# Shaping a Minibinder Against Endoribonuclease YbeY

A leucine projects from a strand of the target, with phenylalanines close by and glutamates farther across the sheet. What should a binder set against such a mixed surface?

The target is endoribonuclease YbeY from Candidatus Zambryskibacteria: MKNQVITPRRNTFSIPFTNLKNTVLGRKFELSLVFIDDRLSRRLNSTYRGKNKPTNVLSFPLSFKSGEIFIDLITARKETKKFDMTLKKLVTFLFIHGLLHLKGMAHGDTMERAEKKLLHDTPNRSRHRYRNFSNQGSHSRRGH

The starting design is a 64-residue minibinder: MTRSEMLRARLKRAKFILEIYRELAEAANSGNRPYSMIHFTTFDETVPRVERIIEELEKELAAQ

In silico complex, binder last:
């Protein structure tokens, strides 16, 4: 049984989204991952959190075994310097953050340790020709 | 805090997400792209999946 993960037309990042999802949430969890722009992330953030600004990742638990993760690639690209990560590593980090949030983990030291471990243990399959779209980030980090 | 309150919150959230996915599917079908770089794997999977989740939540809520 394959989970449907909505990604860019091709997984140009070579990030193992399905493996990460299965590790954190289990194979039976139904997940959608959508890459969005600043307009949609602002709309989602405004409606869901009352903040009228773009944000890098949003997660929406829909049931105990289903949820949605939205990643704003425009905001993420602007934030690479702030996080001291390549775009690929930052997108991987944001996805892991969304998965842990869907699992019900609260922000704090426990979540930060899980993020670090999952990010470190994620196989780095190959260099990819995917490129950054922007040189600068100015938005807030995850969960200030 | 109650199960009923939790189910209602999840139902509201699912209906909001369904609205988003329907708008994105309609834009893709008509060739209009008011948002940049929005990708789906298939139009047939996201909307029906969320519709099924809504039906399941409505059933659970009615059983309260």
């Amino acid at each position: 049984m394959k989970n449907q993960v909505i990604t860019p037309r091709r997984n140009t990042f070579s990030i193992p989204f399905t493996n990460l999802k299965n590790t954190v949430l289990g194979r039976k969890f139904e997940l959608s991952l959508v890459f969005i722009d600043d307009r949609l992330s602002r709309r989602l953030n405004s409606t869901y959190r009352g903040k009228n600004k773009p944000t890098n990742v949003l997660s929406f638990p829909l049931s105990f075994k289903s949820g949605e993760i939205f990643i704003d690639l425009i905001t993420a690209r602007k934030e690479t310097k702030k996080f001291d990560m390549t775009l690929k590593k930052l997108v991987t980090f944001l996805f892991i953050h969304g998965l842990l949030h869907l699992k019900g983990m609260a922000h704090g030291d426990t979540m930060e340790r899980a993020e670090k471990k999952l990010l470190h243990d994620t196989p780095n399959r190959s260099r990819h020709r995917y490129r950054n779209f922007s040189n600068q980030g100015s938005h807030s980090r995850r969960g200030h | 805090m109650t199960r009923s309150e939790m189910l209602r919150a999840r139902l509201k959230r699912a209906k909001f997400i369904l609205e988003i996915y329907r708008e994105l599917a309609e834009a893709a079908n008509s060739g209009n792209r008011p948002y940049s770089m929005i990708h789906f794997t298939t139009f047939d999977e996201t909307v029906p999946r969320v519709e099924r989740i809504i039906e399941e939540l409505e059933k659970e809520l009615a059983a309260q």

All structures here are computed, and each change in binding reflects a model's assessment of the predicted interface, with nothing measured.

At the start, the binder's first helix lays F16, I17 and I20 over a patch that includes target L44, F60, L62 and F70. Its second helix also reaches that leucine, L62, and offers arginines to target E30 and E68. Each variant is made from the running best, initially this design.

## 1. E23Y and I53L

What happens with one substitution in each helix, E23Y and I53L?

Result: The pair is predicted to impair binding. Y23 gives up the salt bridge to target R43. L53 still rests on target L62, but binder R52 loses its salt bridge to target E30. Either substitution could be responsible.

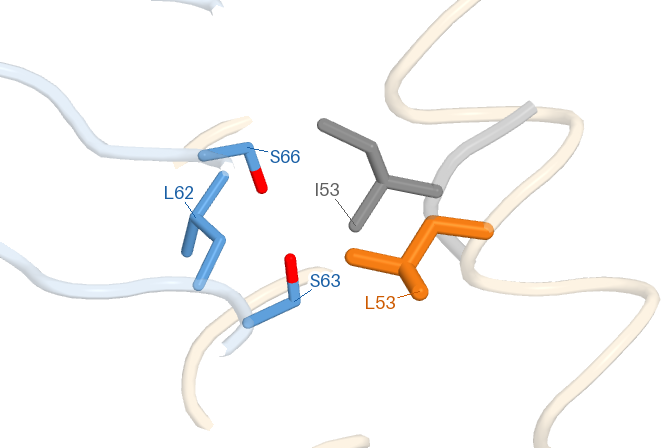
I53L beside target L62, S63 and S66, with the old side chain gray, the new one orange and target residues blue. Each close-up shows one of several predicted models, with close polar atoms joined by dashes; the text counts only contacts that most of the models share.

## 2. H39S and T41E

Do H39S and T41E, in the second helix, make a difference?

Result: Predicted binding is about the same. Neither original residue has a steady target contact. S39 only grazes target S32 and L33, while E41 lies near the like charge of target E30.

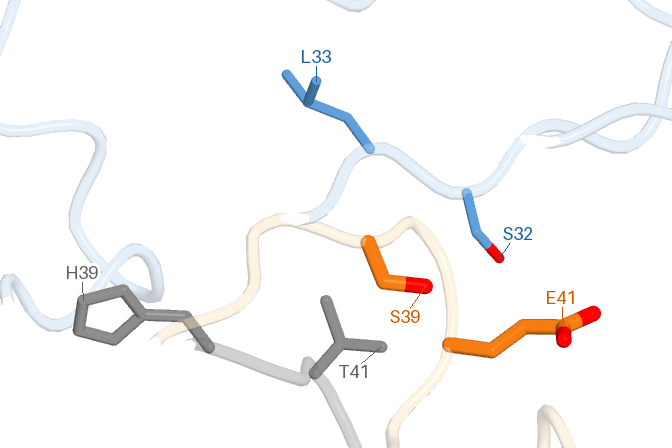
H39S and T41E near target S32 and L33, with the old binder laid onto the new pose.

## 3. E23Y and R52K

What if E23Y comes with R52K instead?

Result: The predicted effect is neutral. The salt bridges to target R43 and E30 both disappear, while binder R10 gains a hydrogen bond to the backbone of target S63. Those bridges seem dispensable, which casts suspicion on I53L in variant 1.

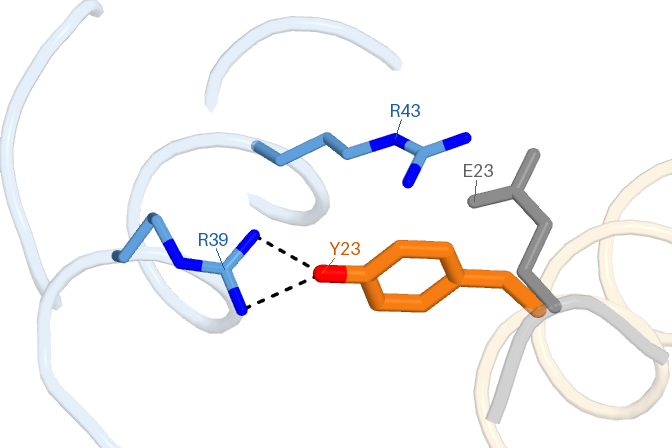
E23Y beside target R39 and R43.

## 4. E19W and P34Q

How does the design respond to E19W with P34Q?

Result: The predicted effect is negative. Where neither original residue had a steady contact, W19 leans on target R43 and Q34 brushes target D37. These contacts do not explain the decline.

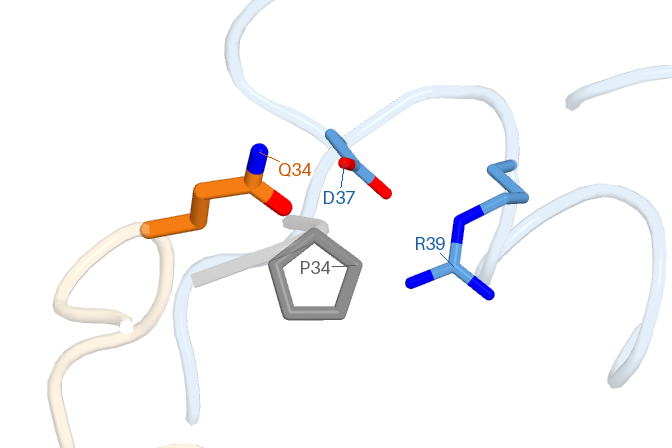
P34Q near target D37 and R39, with the old binder superimposed on the new pose.

## 5. R10V

What follows when R10V puts a small hydrophobic side chain in the first helix?

Result: Predicted binding hardly moves. The position trades packing against target S63 for packing against target L62, apparently an even exchange.

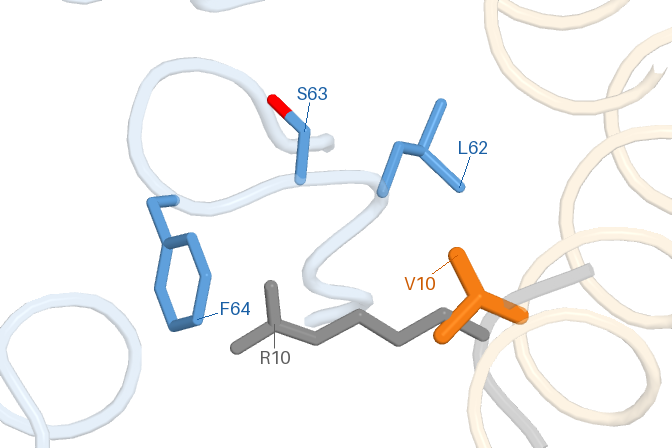
R10V beside target L62, S63 and F64.

## 6. E45W

Does E45W, a bulky ring in the second helix, matter?

Result: No real change in binding is predicted. The pose shifts and binder I17 meets target E68, but neither residue at position 45 engages the target steadily.

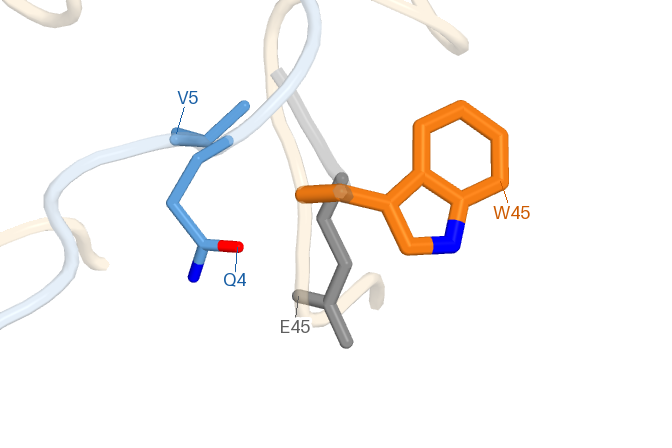
E45W near target Q4 and V5.

## 7. T46Q

And what of T46Q, a longer polar side chain next door?

Result: T46Q is predicted to improve binding and joins the running best. Threonine scarcely reaches target S32, whereas glutamine hydrogen-bonds to it, probably thanks to its length. That serine also gains a bond from binder Y21 and loses one from binder R49, while binder R10 bonds to the backbone of target S63.

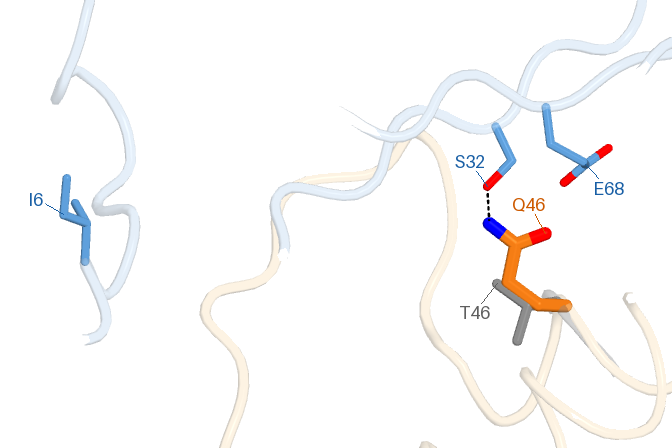
T46Q among target I6, S32 and E68.

## 8. I38S

What does shrinking a hydrophobic residue through I38S do?

Result: The predicted effect is negligible. Isoleucine lies against target F35 and serine has no lasting contact, suggesting that this packing contributes little.

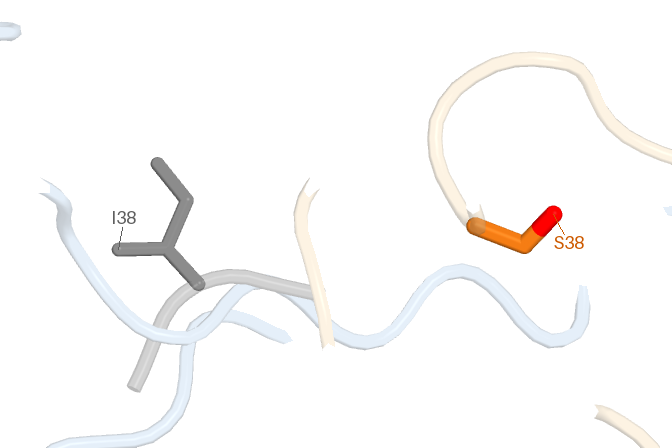
I38S, with the old binder laid onto the new pose and no target residue close enough to draw.

## 9. S36R

How about S36R, which adds length and charge?

Result: Predicted binding stays level. Serine skims target F35 and I36, while arginine makes a backbone-to-backbone hydrogen bond with F35. An added bond need not mean a better design.

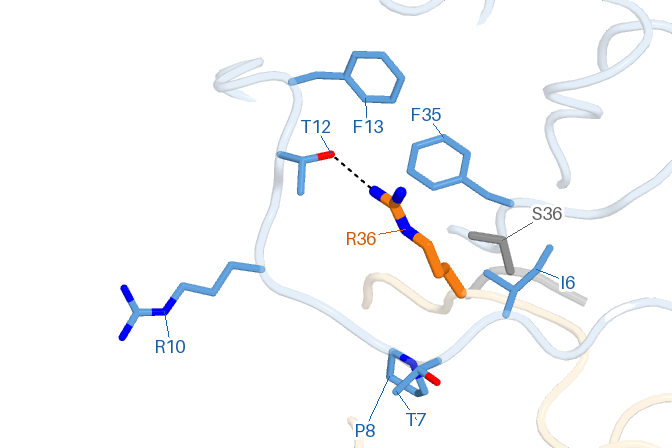
S36R near target P8, R10, F13 and F35.

## 10. Y35W and R49A

What comes of enlarging one residue and trimming another, with Y35W and R49A?

Result: Together they are predicted to impair binding. The pose shifts, and the ring at position 35 moves from target D37 and L40 to target L73 and I74. A49 cannot keep the salt bridge to target E68, and binder I17 leaves target L62. The cost cannot be assigned to one substitution.

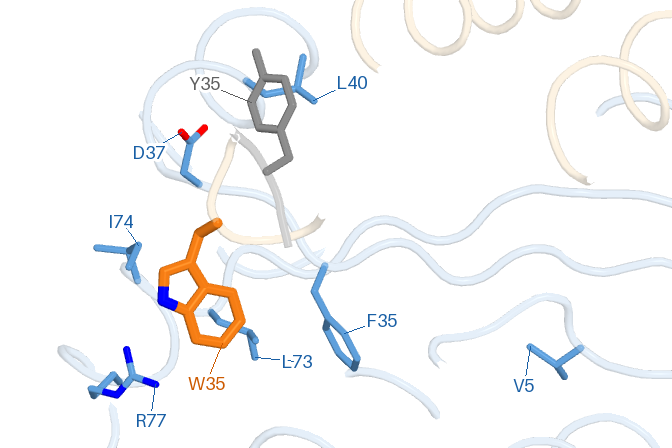
Y35W amid target D37, L40, L73 and I74.

## 11. T42F and L57N

What if T42F adds a ring while L57N adds an amide?

Result: The predicted effect is positive, and both enter the running best. Unlike threonine, F42 nestles against target I6, T7, P8 and V34. Where leucine only grazed target L62, N57 hydrogen-bonds to its backbone and touches target S63. The pose also shifts, bringing binder R3, M6 and L7 onto target F64. Any of these changes may contribute.

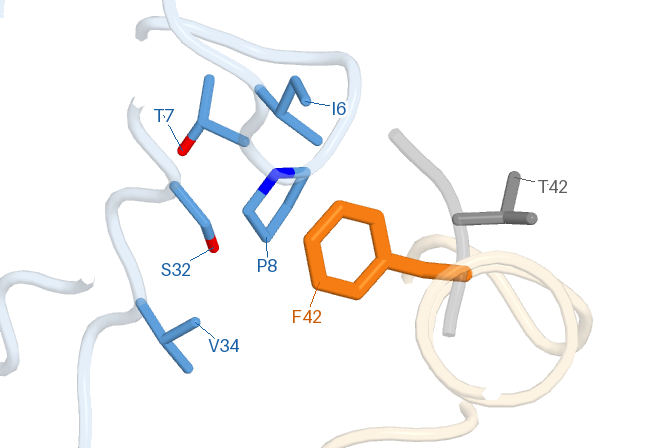
T42F beside target I6, T7, P8 and V34.

## 12. A27E

Does a new charge in the first helix, A27E, register?

Result: Binding is predicted to stay much the same. Position 27 has no steady target contact either way, and new packing elsewhere, such as binder L24 against target L40, brings no evident benefit.

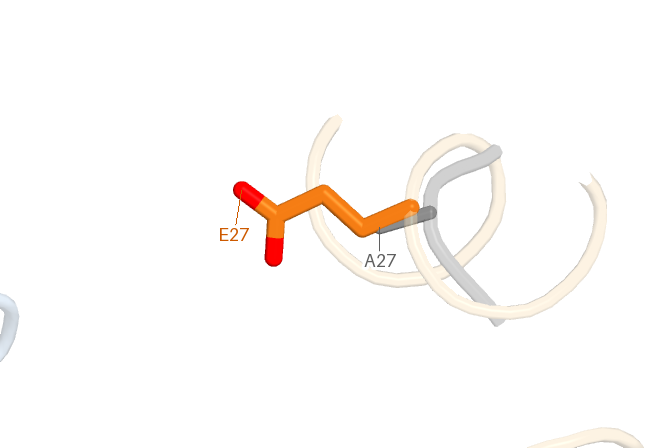
A27E, with no target residue near enough to draw.

## 13. H39L and R49V

How do two hydrophobic substitutions, H39L and R49V, fare?

Result: They are predicted to impair binding severely. L39 loses histidine's contact with target P8. V49 loses arginine's packing against target I6 and its salt bridges to target E30 and E68, and the pose shifts. Taken with variant 10, this suggests that the acidic pair needs a positive partner, though R49 is never changed alone.

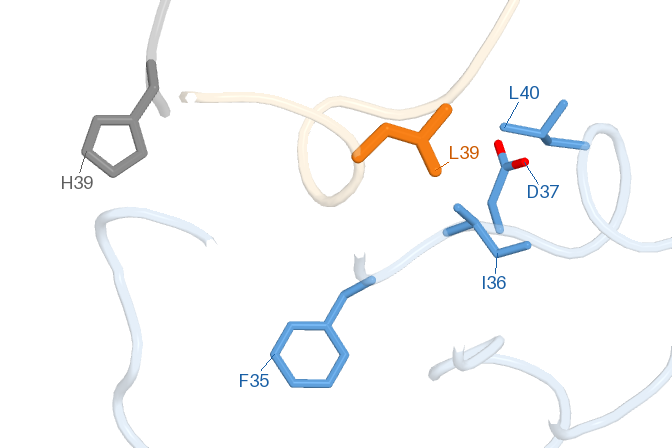
H39L near target F35, I36, D37 and L40, with the old binder superimposed on the new pose.

## 14. K12A and I53L

What happens when I53L accompanies K12A?

Result: The predicted effect is strongly negative. Position 12 has no steady target contact, and L53 still meets target L62 and S66. Yet binder Y21, F42 and R49 lose links to target S32, I6 and E30, respectively. Leucine's different branching may unsettle the wider interface, consistent with variant 1, although K12A could contribute.

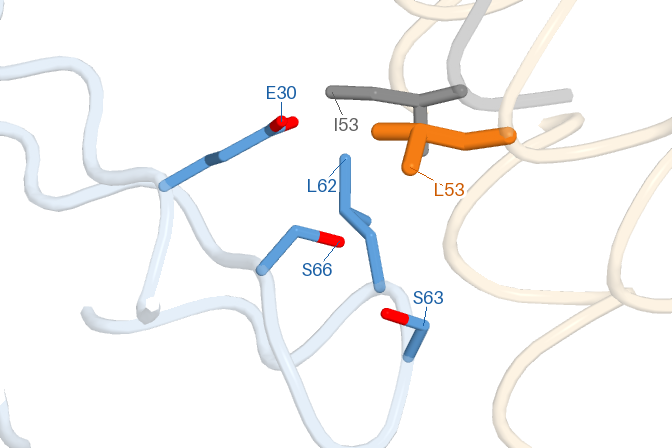
I53L among target E30, L62, S63 and S66.

## 15. M6Q

Does making position 6 polar, through M6Q, change anything?

Result: The predicted effect is neutral. Glutamine lies against target F64 as methionine does, perhaps because their lengths are similar.

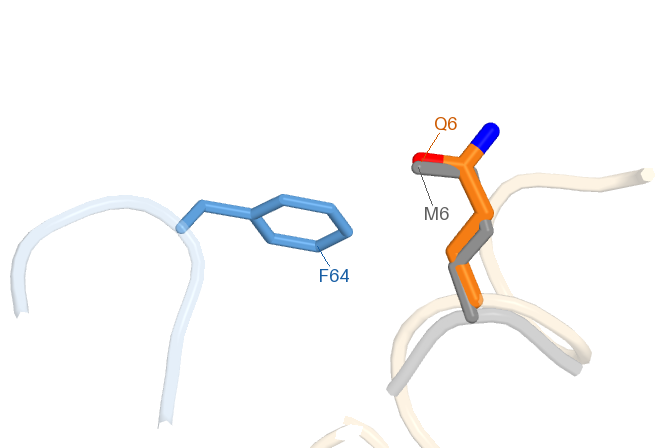
M6Q beside target F64.

## 16. R10F

What about R10F, which exchanges a charge for a ring?

Result: R10F is predicted to improve binding and is carried forward. Phenylalanine keeps arginine's packing along target P61, L62, S63 and F64, but gives up the hydrogen bond to the S63 backbone. A broad ring probably suits this largely nonpolar stretch. Valine, neutral in an earlier background, may be too small to cover it.

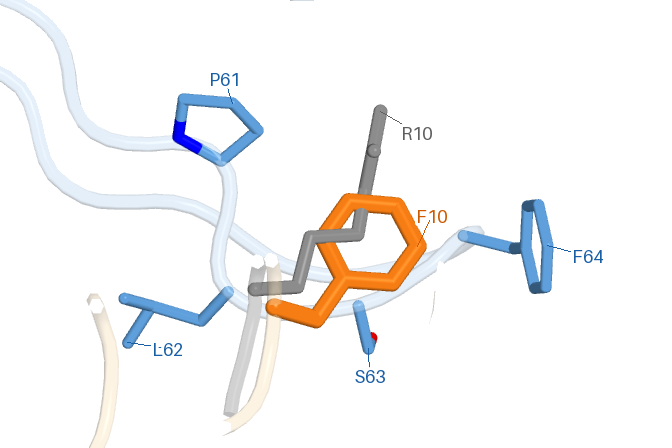
R10F beside target P61, L62, S63 and F64.

## 17. H39Y and F42N

Where do H39Y and F42N leave the design?

Result: Predicted binding is essentially unchanged. Y39 loses the contact with target P8, and N42 touches target R9 instead of phenylalanine's patch. Binder F40 gains a backbone hydrogen bond with target R9 and packing against target R10. These may compensate, or F42 may matter less than its contacts suggest.

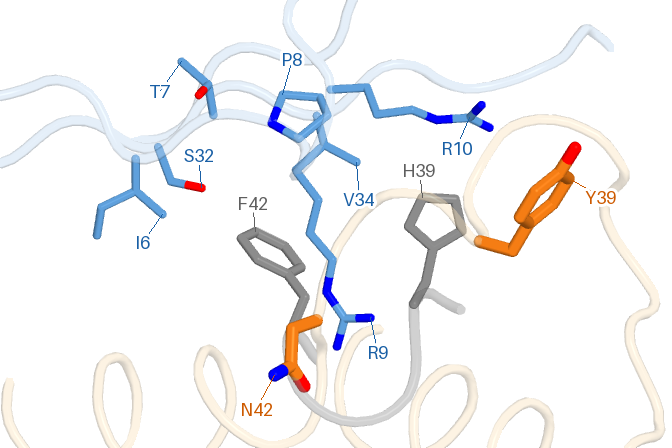
F42N and H39Y near target I6, P8, R9, R10 and V34.

## What this target wants

The overall best is variant 16, which carries T46Q, T42F, L57N and R10F. It has a confidently modelled interface and is predicted to bind far better than the start.

Its sequence is: MTRSEMLRAFLKRAKFILEIYRELAEAANSGNRPYSMIHFTFFDEQVPRVERIIEENEKELAAQ

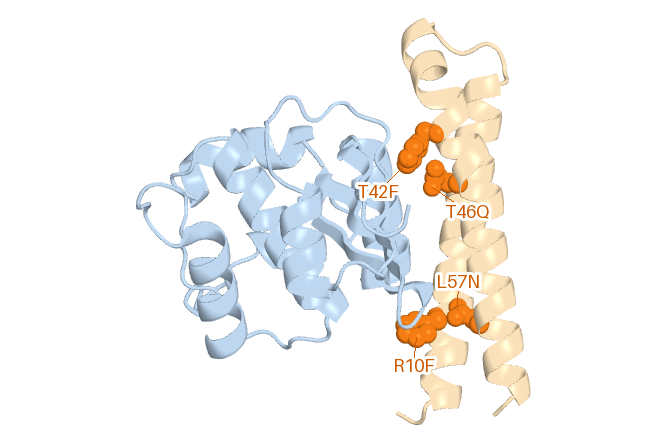
The whole final complex, with the target pale blue, the binder pale orange and side chains that differ from the start as orange spheres.

The predictions favor a hydrophobic face on the first helix. An aromatic ring at binder position 10 covers target P61 through F64. Binder F16, I17 and I20, never varied here, spread over target L44, F60, L62 and F70, while the likewise untested Y21 hydrogen-bonds to target E68.

On the second helix, they favor arginine at 49 facing target E30 and E68, and isoleucine at 53 against target L62, both inferred from paired substitutions. Glutamine at 46 helps when introduced, although its bond to target S32 is absent from the final interface. Asparagine at 57, bonding to the target backbone, helps together with phenylalanine at 42, but that ring appears replaceable.

The changes to avoid are small nonpolar residues at 49, leucine at 53, and E19W combined with P34Q. Little is predicted to come from adding bulk or charge at positions such as 27 and 45, which never steadily meet the target.